A tryptophan sits in a loop of this target, at a site it shares with several arginines and a helix bearing a tyrosine. The target is a homing endonuclease LAGLIDADG domain-containing protein from the Parcubacteria group, and its designed partner is a 65-residue minibinder.

Target sequence: MKPSSLIDIIKGMKVIPREARRITYSSEIRKLKNIPLTDEQRAIVVGAILGDACLSPNWSLTNHRLQITRSKQQQVYIEWQYGKFKPFVLTKPRWYERTRSYTIRTISHQEFSNLRKEFYPQGIKILPDRIEEYLQNPLTLAVWFMDDGNAVIRNGKVVGYHLNTQSFTKEENQKIARLFEELFGIRFVIEKNNGSYRIGVWQKDSREMFRNLIDSHIIPSMRYKLGLISDSSSPVETGFPQTGMKIVEASA

Starting binder: MTDEELERMAEAFLAHIEELEELGDLDMTAADAADDVLDVLALPEEQRTDEQYDRITRAYEAYRR

The two are predicted to dock like this:
């Protein structure tokens, strides 16, 4: 017990004594830089890098940070990401009026620098050497789909799914398709789209296998991407079992 | 600027950031700056650059209002 905290209590002020705090902000950050990401966190990070996330250097050029930016319509999704990364993301999602988007940014960390080297060896995103290992994790696939996927709906029914992988070359898209078949027996096809390439799954068995593979990892507010519409905020109705939640309109 | 001056400014800045955190007033810009200041302080003195000195000075000045 330290004298300053006793004095504050005696004066009748509600002050949290500094002695009662075992972890300061600076001390916590220093420890976090030496703690690896959990397997779950790493799976989500890899899925986000395949999708919409950025790996950027910090200004001191010592390490890299993960940055995620999402529109207001996906506020629940970025808040879920904040919650999953919370030890490494120090502040709540920040709204930027100019871009009409929310952003989170991690502390700098060696694991993000290692991932930068894997995914951006020449400054342009590529499929890393470890892509086969990464794609084995359904959580990674679900995050990638939540970022870049969509259902294709005709007459109120899901007839296919896309992964919008246009940032990758034709050859890279062919590799992704081969890995889905080798790992899961899921047959994606390569599609030319606006001068670039993406992948889609259309055969009933393969699209159902893909949906089943990721289904438990799609958060409620993002389930509309599977073509499952269960509340009034979504314009599309599907024949799939209801998985929708009212979380979509939560603004926090 | 000397390393002693840099470290004194960095410590003052970090103390202010801890006050903001305690009050629930810490924003992402301040958190990013604190994270970077800690990275510079972790470097050996001979590896710190003039730009890193300048950035700590700017962080200190920005959060002394």
């Amino acid at each position: 017990m330290k004298p300053s905290s006793l004095i504050d209590i005696i004066k009748g002020m509600k002050v949290i004594p500094r002695e009662a705090r075992r972890i300061t902000y600076s001390s916590e950050i220093r420890k976090l830089k030496n703690i690896p990401l959990t397997d779950e966190q790493r799976a989500i990070v890899v899925g986000a890098i395949l999708g919409d996330a950025c790996l950027s250097p910090n200004w001191s050029l010592t390490n890299h940070r993960l940055q995620i930016t999402r529109s207001k319509q996906q506020q629940v999704y970025i808040e879920w990401q904040y919650g999953k990364f919370k030890p490494f993301v120090l502040t709540k999602p920040r709204w930027y009026e100019r871009t009409r988007s929310y952003t989170i940014r991690t502390i700098s960390h060696q694991e993000f620098s290692n991932l930068r080297k894997e995914f951006y060896p020449q400054g342009i995103k590529i499929l890393p050497d470890r892509i086969e290992e990464y794609l084995q994790n359904p959580l990674t696939l679900a995050v990638w789909f939540m970022d870049d996927g969509n259902a294709v709906i005709r007459n109120g029914k899901v007839v296919g799914y896309h992964l919008n992988t246009q940032s990758f070359t034709k050859e890279e898209n062919q590799k992704i398709a081969r890995l889905f078949e080798e790992l899961f027996g899921i047959r994606f096809v390569i599609e030319k789209n606006n001068g670039s390439y993406r992948i889609g799954v259309w055969q009933k068995d393969s699209r159902e296998m893909f949906r089943n593979l990721i289904d438990s990892h799609i958060i409620p507010s993002m389930r509309y991407k599977l073509g499952l519409i269960s509340d009034s905020s979504s314009p599309v109705e599907t024949g799939f079992p209801q998985t929708g939640m009212k979380i979509v309109e939560a603004s926090a | 600027m000397t390393d002693e001056e840099l470290e004194r400014m960095a410590e003052a800045f970090l103390a202010h950031i801890e006050e903001l955190e305690e009050l629930g007033d810490l924003d992402m810009t301040a958190a990013d700056a604190a994270d970077d200041v800690l990275d510079v302080l972790a470097l050996p003195e001979e590896q710190r650059t003039d730009e890193q000195y300048d950035r700590i000075t700017r962080a200190y000045e920005a959060y002394r209002r």

All structures and binding effects here are model predictions, so experiments might tell a different story. Each round makes replacements in the working design, the best binder so far.

## Round 1: Around the first loop

Does Ile17Val + Asp27Gly + Met28Glu + Ile56Val gain or lose affinity? It is predicted to lose affinity. In the starting binder, Ile17 rests against target Tyr25, and Met28 against target Arg94, Thr103, Ile104 and Arg105. The variant has no reliable bound structure, and no single replacement can be blamed.

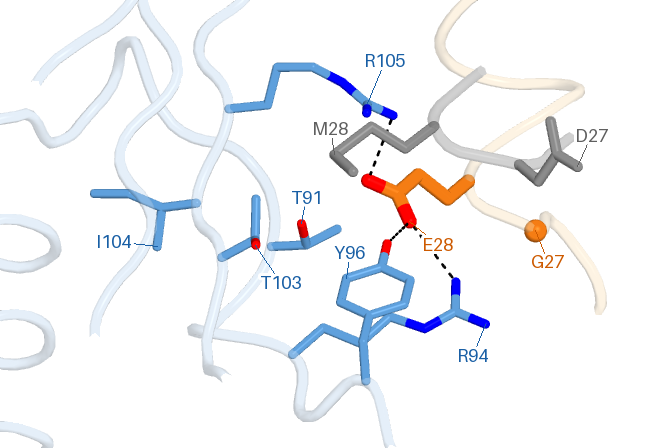
Met28Glu and Asp27Gly near target Thr91, Arg94 and Arg105, with old side chains gray, new ones orange and target residues blue. Dashes in these pictures mark polar contacts in a single prediction; a bond that most other predictions lack is treated as absent in the text.

## Round 2: Asparagine at 38

Would Leu38Asn bind more weakly or more strongly? More weakly, the prediction says. Binder Leu38 lies against target Ser26 and Ile29. A polar asparagine may give up that packing for nothing in return, though the variant's placement is uncertain.

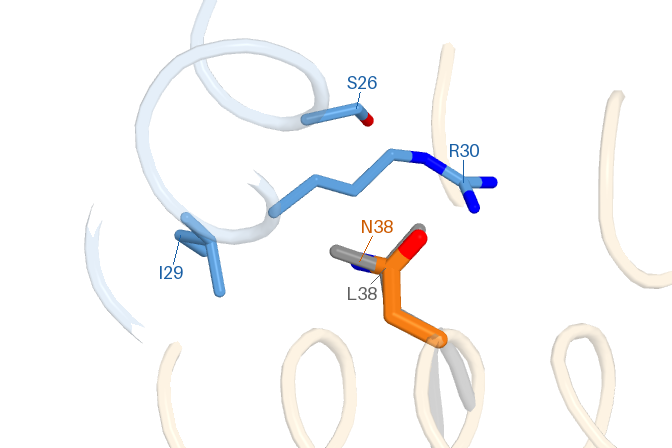
Leu38Asn, overlaid on the earlier pose, with target Ser26, Ile29 and Arg30.

## Round 3: Proline in the loop

What should Glu21Pro do to binding? It is expected to strengthen it, and joins the working design. Binder Glu21 leans on target Tyr25, whereas the proline only grazes target Arg94. The binder shifts, bringing its Glu7 to target Ser26 and Arg30 and its Glu11 to Ser26, while giving up some packing on Tyr25 and Arg94. Proline restricts the backbone, which may favor this arrangement.

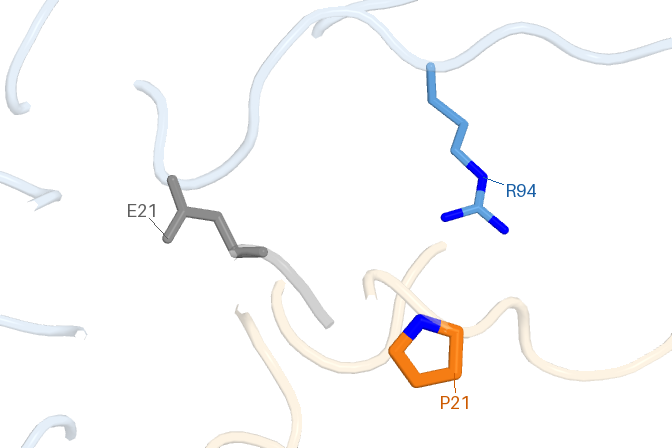
Glu21Pro near target Arg94, with the old binder overlaid on the new pose.

## Round 4: Larger side chains

Does the binder attach better after Asp27Tyr + Ala31Gln + Asp32Trp + Asp36Trp? No, its predicted attachment is far poorer. Binder Asp32 and Asp36 form salt bridges with target Arg105 and Arg65, respectively. Lost charge and added bulk are both plausible causes, but no dependable pose emerges.

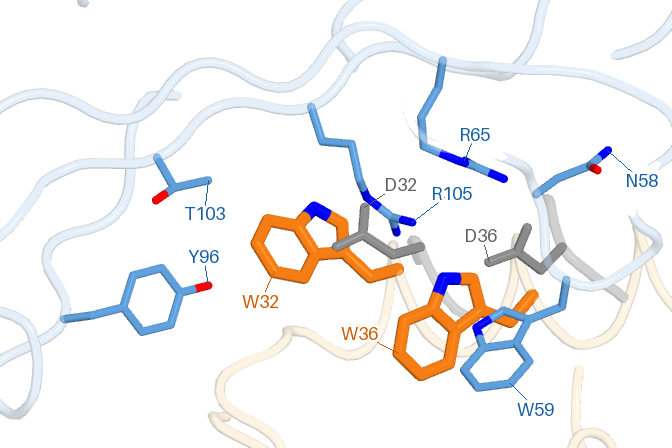
Asp36Trp and Asp32Trp with target Trp59, Arg65 and Arg105.

## Round 5: Tyrosine at 36

Would Asp36Tyr alone be an upgrade? No, it is a large predicted downgrade, with no clear pose. Binder Asp36 touches target Asn58, hydrogen-bonds to Trp59 and pairs with Arg65. A large neutral ring probably cannot do the work of a compact carboxylate here.

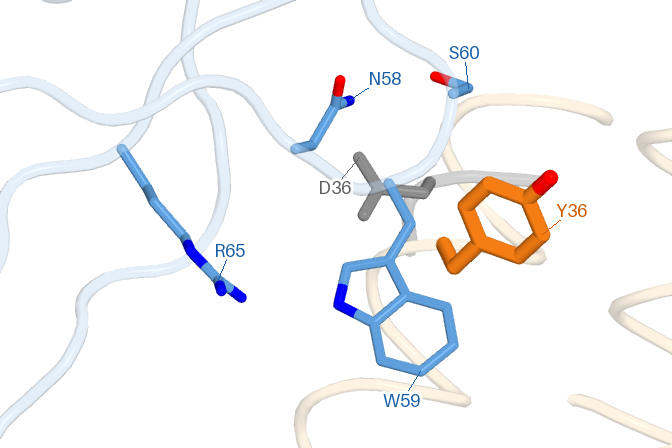
Asp36Tyr with target Asn58, Trp59 and Arg65.

## Round 6: Arginine at 31

Does Ala31Arg raise or lower affinity? Computed affinity falls sharply, and the pose becomes uncertain. Binder Ala31 tucks against target Leu90. Arginine may be too big for the spot, and it brings positive charge to an already basic surface.

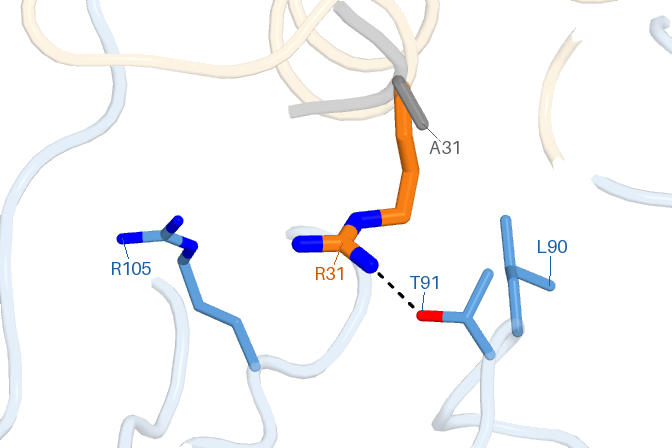
Ala31Arg with target Leu90, Thr91 and Arg105.

## Round 7: Rearranging charges

Would Leu20Ala + Asp27Arg + Leu38Glu + Arg55Lys bind more weakly or more strongly? Probably neither: the prediction is roughly equal, so the working design stays. Binder Glu38 keeps leucine's packing, adding a hydrogen bond to target Ser26 and a salt bridge to Arg30. Binder Arg27, however, loses a backbone hydrogen bond to target Arg105 and sits near the like-charged Arg98. With binder Ala20 and Lys55 keeping their partners, gains and losses may cancel.

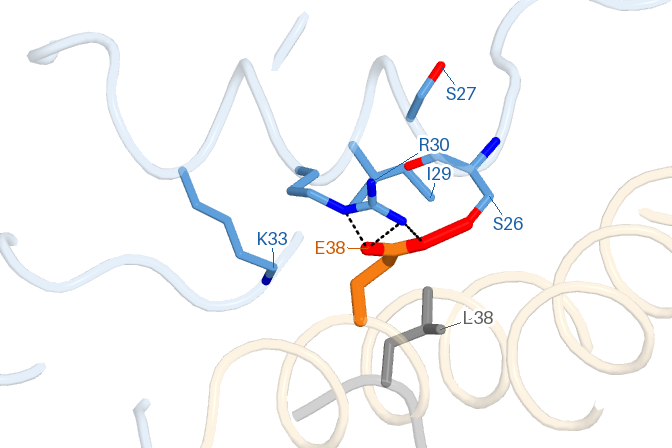
Leu38Glu with target Ser26, Ile29 and Arg30.

## Round 8: The second and third helices

Does Ala33Gly + Asp36Asn + Leu41Phe + Ile56Met help the binder attach? No, modelled binding is much weaker, without a trustworthy pose. Binder Ala33, Asp36 and Ile56 all border target Trp59, while binder Leu41 brushes target Arg30. Losing the charge that pairs with target Arg65 is a suspect, but this round does not isolate it.

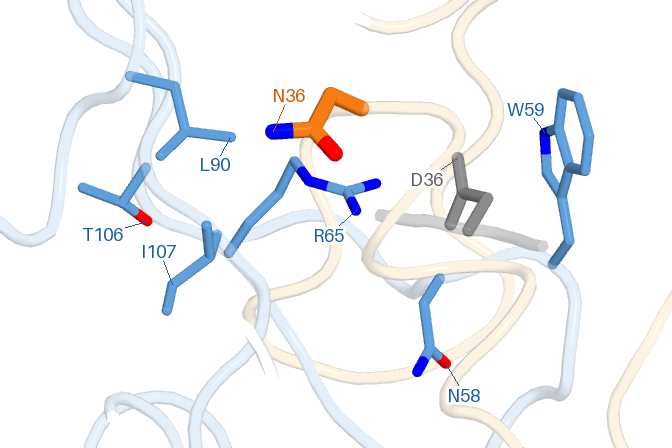
Asp36Asn, overlaid on the earlier pose, with target Asn58, Trp59 and Arg65.

## Round 9: Glutamine at 38

What would Leu38Gln do to binding strength? It is expected to weaken it greatly, and no firm pose emerges. Like asparagine, glutamine may sacrifice nonpolar contact with target Ile29, and neither can form the salt bridge that glutamate makes with target Arg30.

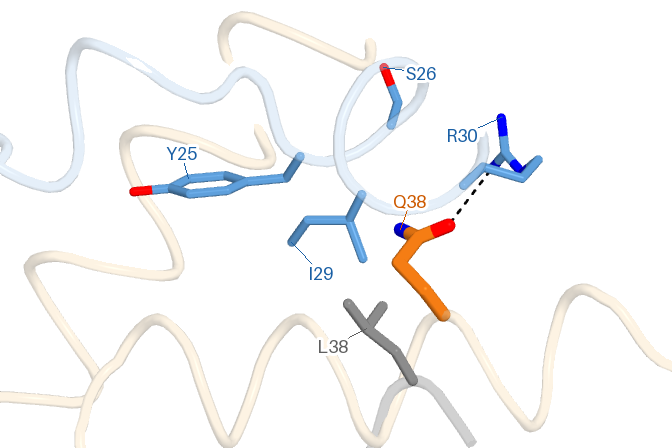
Leu38Gln with target Ser26, Ile29 and Arg30.

## Round 10: Glutamine at 20

Suppose Leu20Gln goes in: is that an upgrade? Yes, a predicted upgrade, and it is carried forward. Both binder residues make the same backbone hydrogen bond to target Arg94, so the contacts leave the gain unexplained.

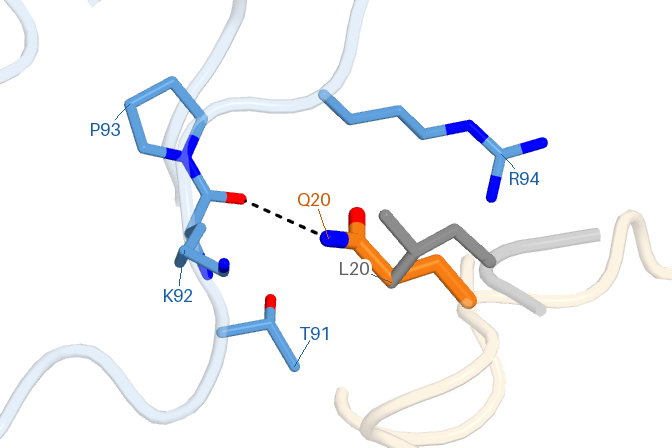
Leu20Gln with target Thr91 and Arg94.

## Round 11: Scattered replacements

Does Glu11Leu + Leu43His + Gln52Tyr + Arg55Ile gain or lose affinity? It loses predicted affinity. Binder Glu11, Gln52 and Arg55 hydrogen-bond to target Ser26, Ser60 and Trp59, respectively, and their replacements do not. The binder shifts, and new contacts from its N-terminus to target Ser27 and Arg30 apparently fail to compensate.

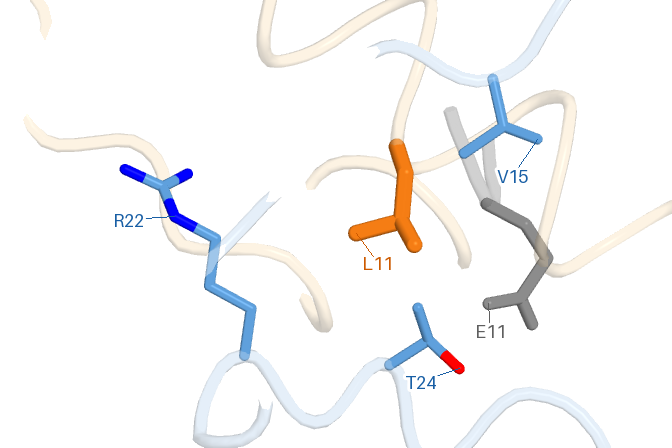
Glu11Leu near target Arg22 and Thr24, with the old binder overlaid on the new pose.

## Round 12: Methionine at 5

Would Glu5Met make binding weaker or stronger? It comes out about equal in the model and is not kept. Binder Glu5 has no steady partner, while methionine reaches target Leu6 and Ile10. An extra contact need not bring a benefit.

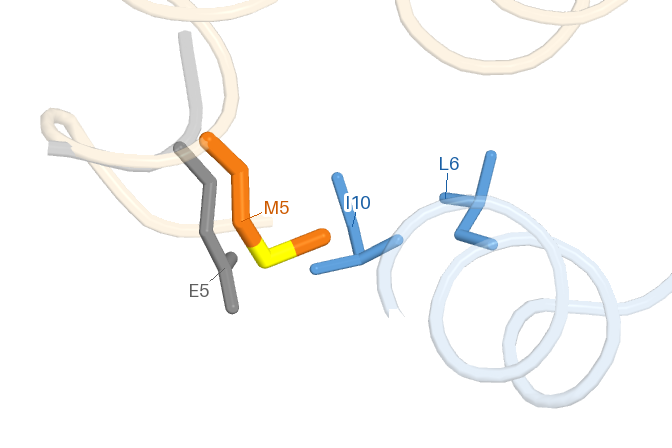
Glu5Met with target Leu6 and Ile10.

## Round 13: The first and second helices

What should we expect from Glu11Asp + Ala15Glu + Ala30Pro + Asp35Thr? Stronger predicted binding, so all four enter the working design. In a shifted pose, binder Glu7 and Asp11 leave target Ser26 for salt bridges with Arg22, and binder Glu15 gains one with target Arg18. Binder Thr35 trades aspartate's bridges to target Lys33 and Arg65 for a hydrogen bond to Tyr25 and packing against Ile29. Binder Pro30, like the alanine before it, makes no steady contact. The new charge pairs may help, but credit belongs to the group.

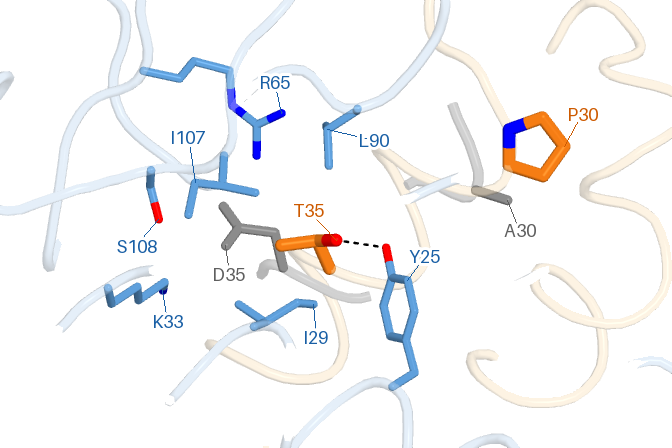
Asp35Thr and Ala30Pro with target Tyr25, Ile29, Lys33 and Arg65.

## Round 14: Phenylalanine at 20

Does the binder hold on better with Gln20Phe? No, it is predicted to hold far less well. Binder Gln20 now touches target Thr91 besides making its backbone bond to Arg94, whereas phenylalanine only rests against Arg94. The binder also moves, losing first-helix contacts with target Arg18 and Arg22, which may add to the cost.

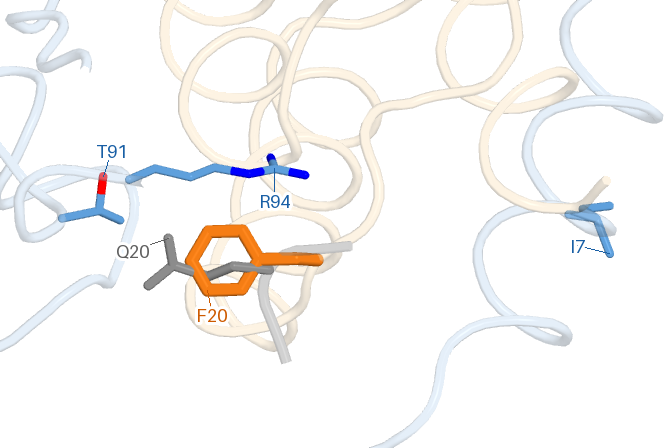
Gln20Phe with target Ile7, Thr91 and Arg94.

## Round 15: Phenylalanine at 56

Would swapping in Ile56Phe be an upgrade? No, a modelled downgrade. Either side chain lies against target Trp59, but with the larger ring the pose shifts and binder Glu7 loses its bridge to target Arg22. The penalty may arise far from the replacement itself.

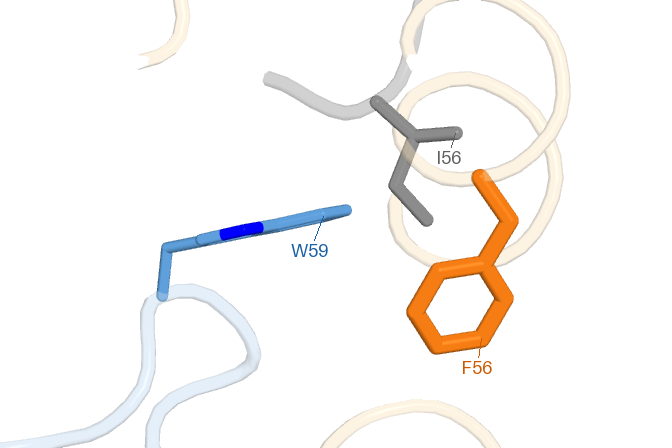
Ile56Phe with target Trp59.

## Round 16: Asparagine at 20

Does Gln20Asn add affinity or cost it? It costs predicted affinity. The shorter amide retains the contacts with target Thr91 and Arg94, so these do not explain the drop. A shift that again breaks contacts with target Arg18 and Arg22 might.

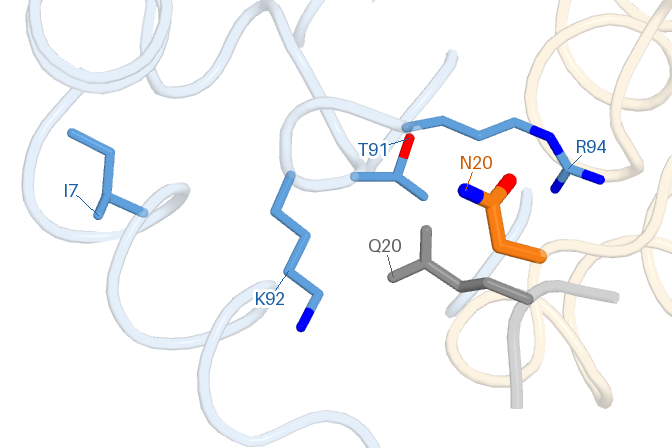
Gln20Asn with target Thr91 and Arg94.

## Round 17: In and beside the first loop

Would Ile17Pro + Gln20Val + Glu22Asp + Ala33Phe bind more tightly or more loosely? More loosely, by prediction. Binder position 17 lets go of target Ile7 and Ile10, and position 20 of target Thr91 and Arg94. In the shifted pose, binder Asp22 gains a bridge to target Arg94 and binder Phe33 stays against target Trp59, seemingly too little to offset the losses.

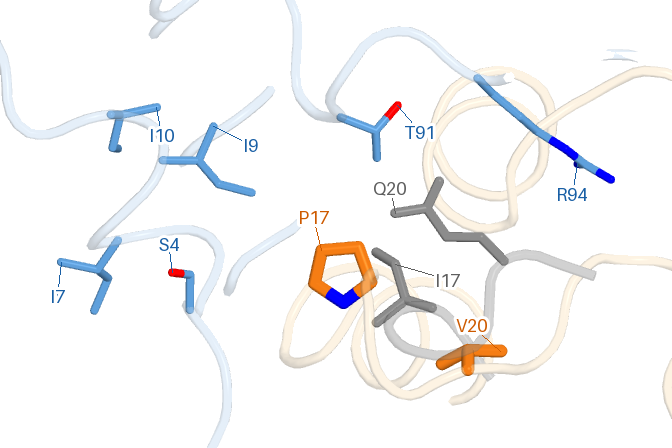
Ile17Pro and Gln20Val with target Ile7, Ile10, Thr91 and Arg94.

## Round 18: Asparagine at 36

What does Asp36Asn do on its own? It is expected to weaken binding severely. Asparagine still contacts target Trp59, but the salt bridge to target Arg65 disappears and the binder moves. Since the two side chains are nearly the same size, charge is the likely reason.

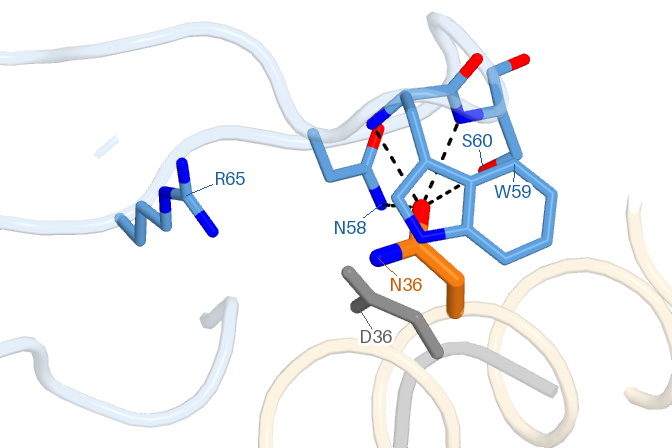
Asp36Asn with target Asn58, Trp59 and Arg65.

## What this target wants

The best design carries Glu11Asp + Ala15Glu + Leu20Gln + Glu21Pro + Ala30Pro + Asp35Thr. It is predicted to bind far better than the start, with a confidently modelled interface.

Final binder: MTDEELERMADAFLEHIEEQPELGDLDMTPADAATDVLDVLALPEEQRTDEQYDRITRAYEAYRR

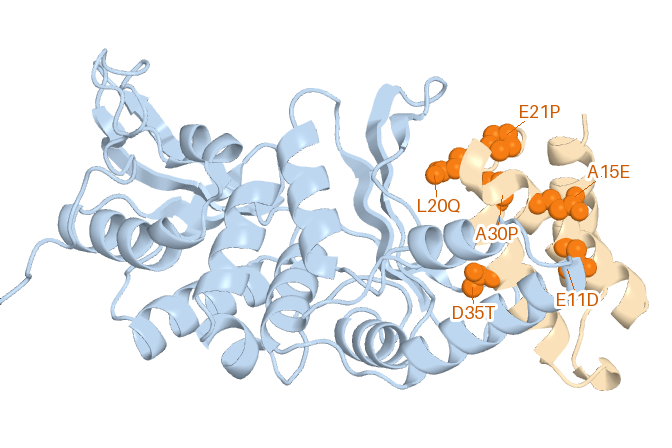
The final complex, with the target pale blue, the binder pale orange and side chains that differ from the start as orange spheres.

The predictions favor well-placed acids facing this basic site. The clearest case is binder Asp36, beside target Trp59 and paired with Arg65. Binder Asp27, Asp32 and Asp39 make further salt bridges, while binder Glu7, Asp11 and Glu15 engage target Arg22 and Arg18. Not every acid is needed, since the best design has threonine at 35.

For packing, the favored binder surrounds target Trp59 with aliphatic side chains, including Ala33, Val37, Val40 and Ile56. It sets Leu38 against the helix bearing target Tyr25, and Ile17 against target Ile7 and Ile10. In the binder's first loop, the predictions prefer glutamine at 20 and proline at 21.

They argue against neutralizing binder position 36, arginine at 31, neutral amides at 38, phenylalanine at 20 or 56, and shortening Gln20 to asparagine. Even a replacement that keeps its local contacts can move the modelled binder and cost it salt bridges elsewhere.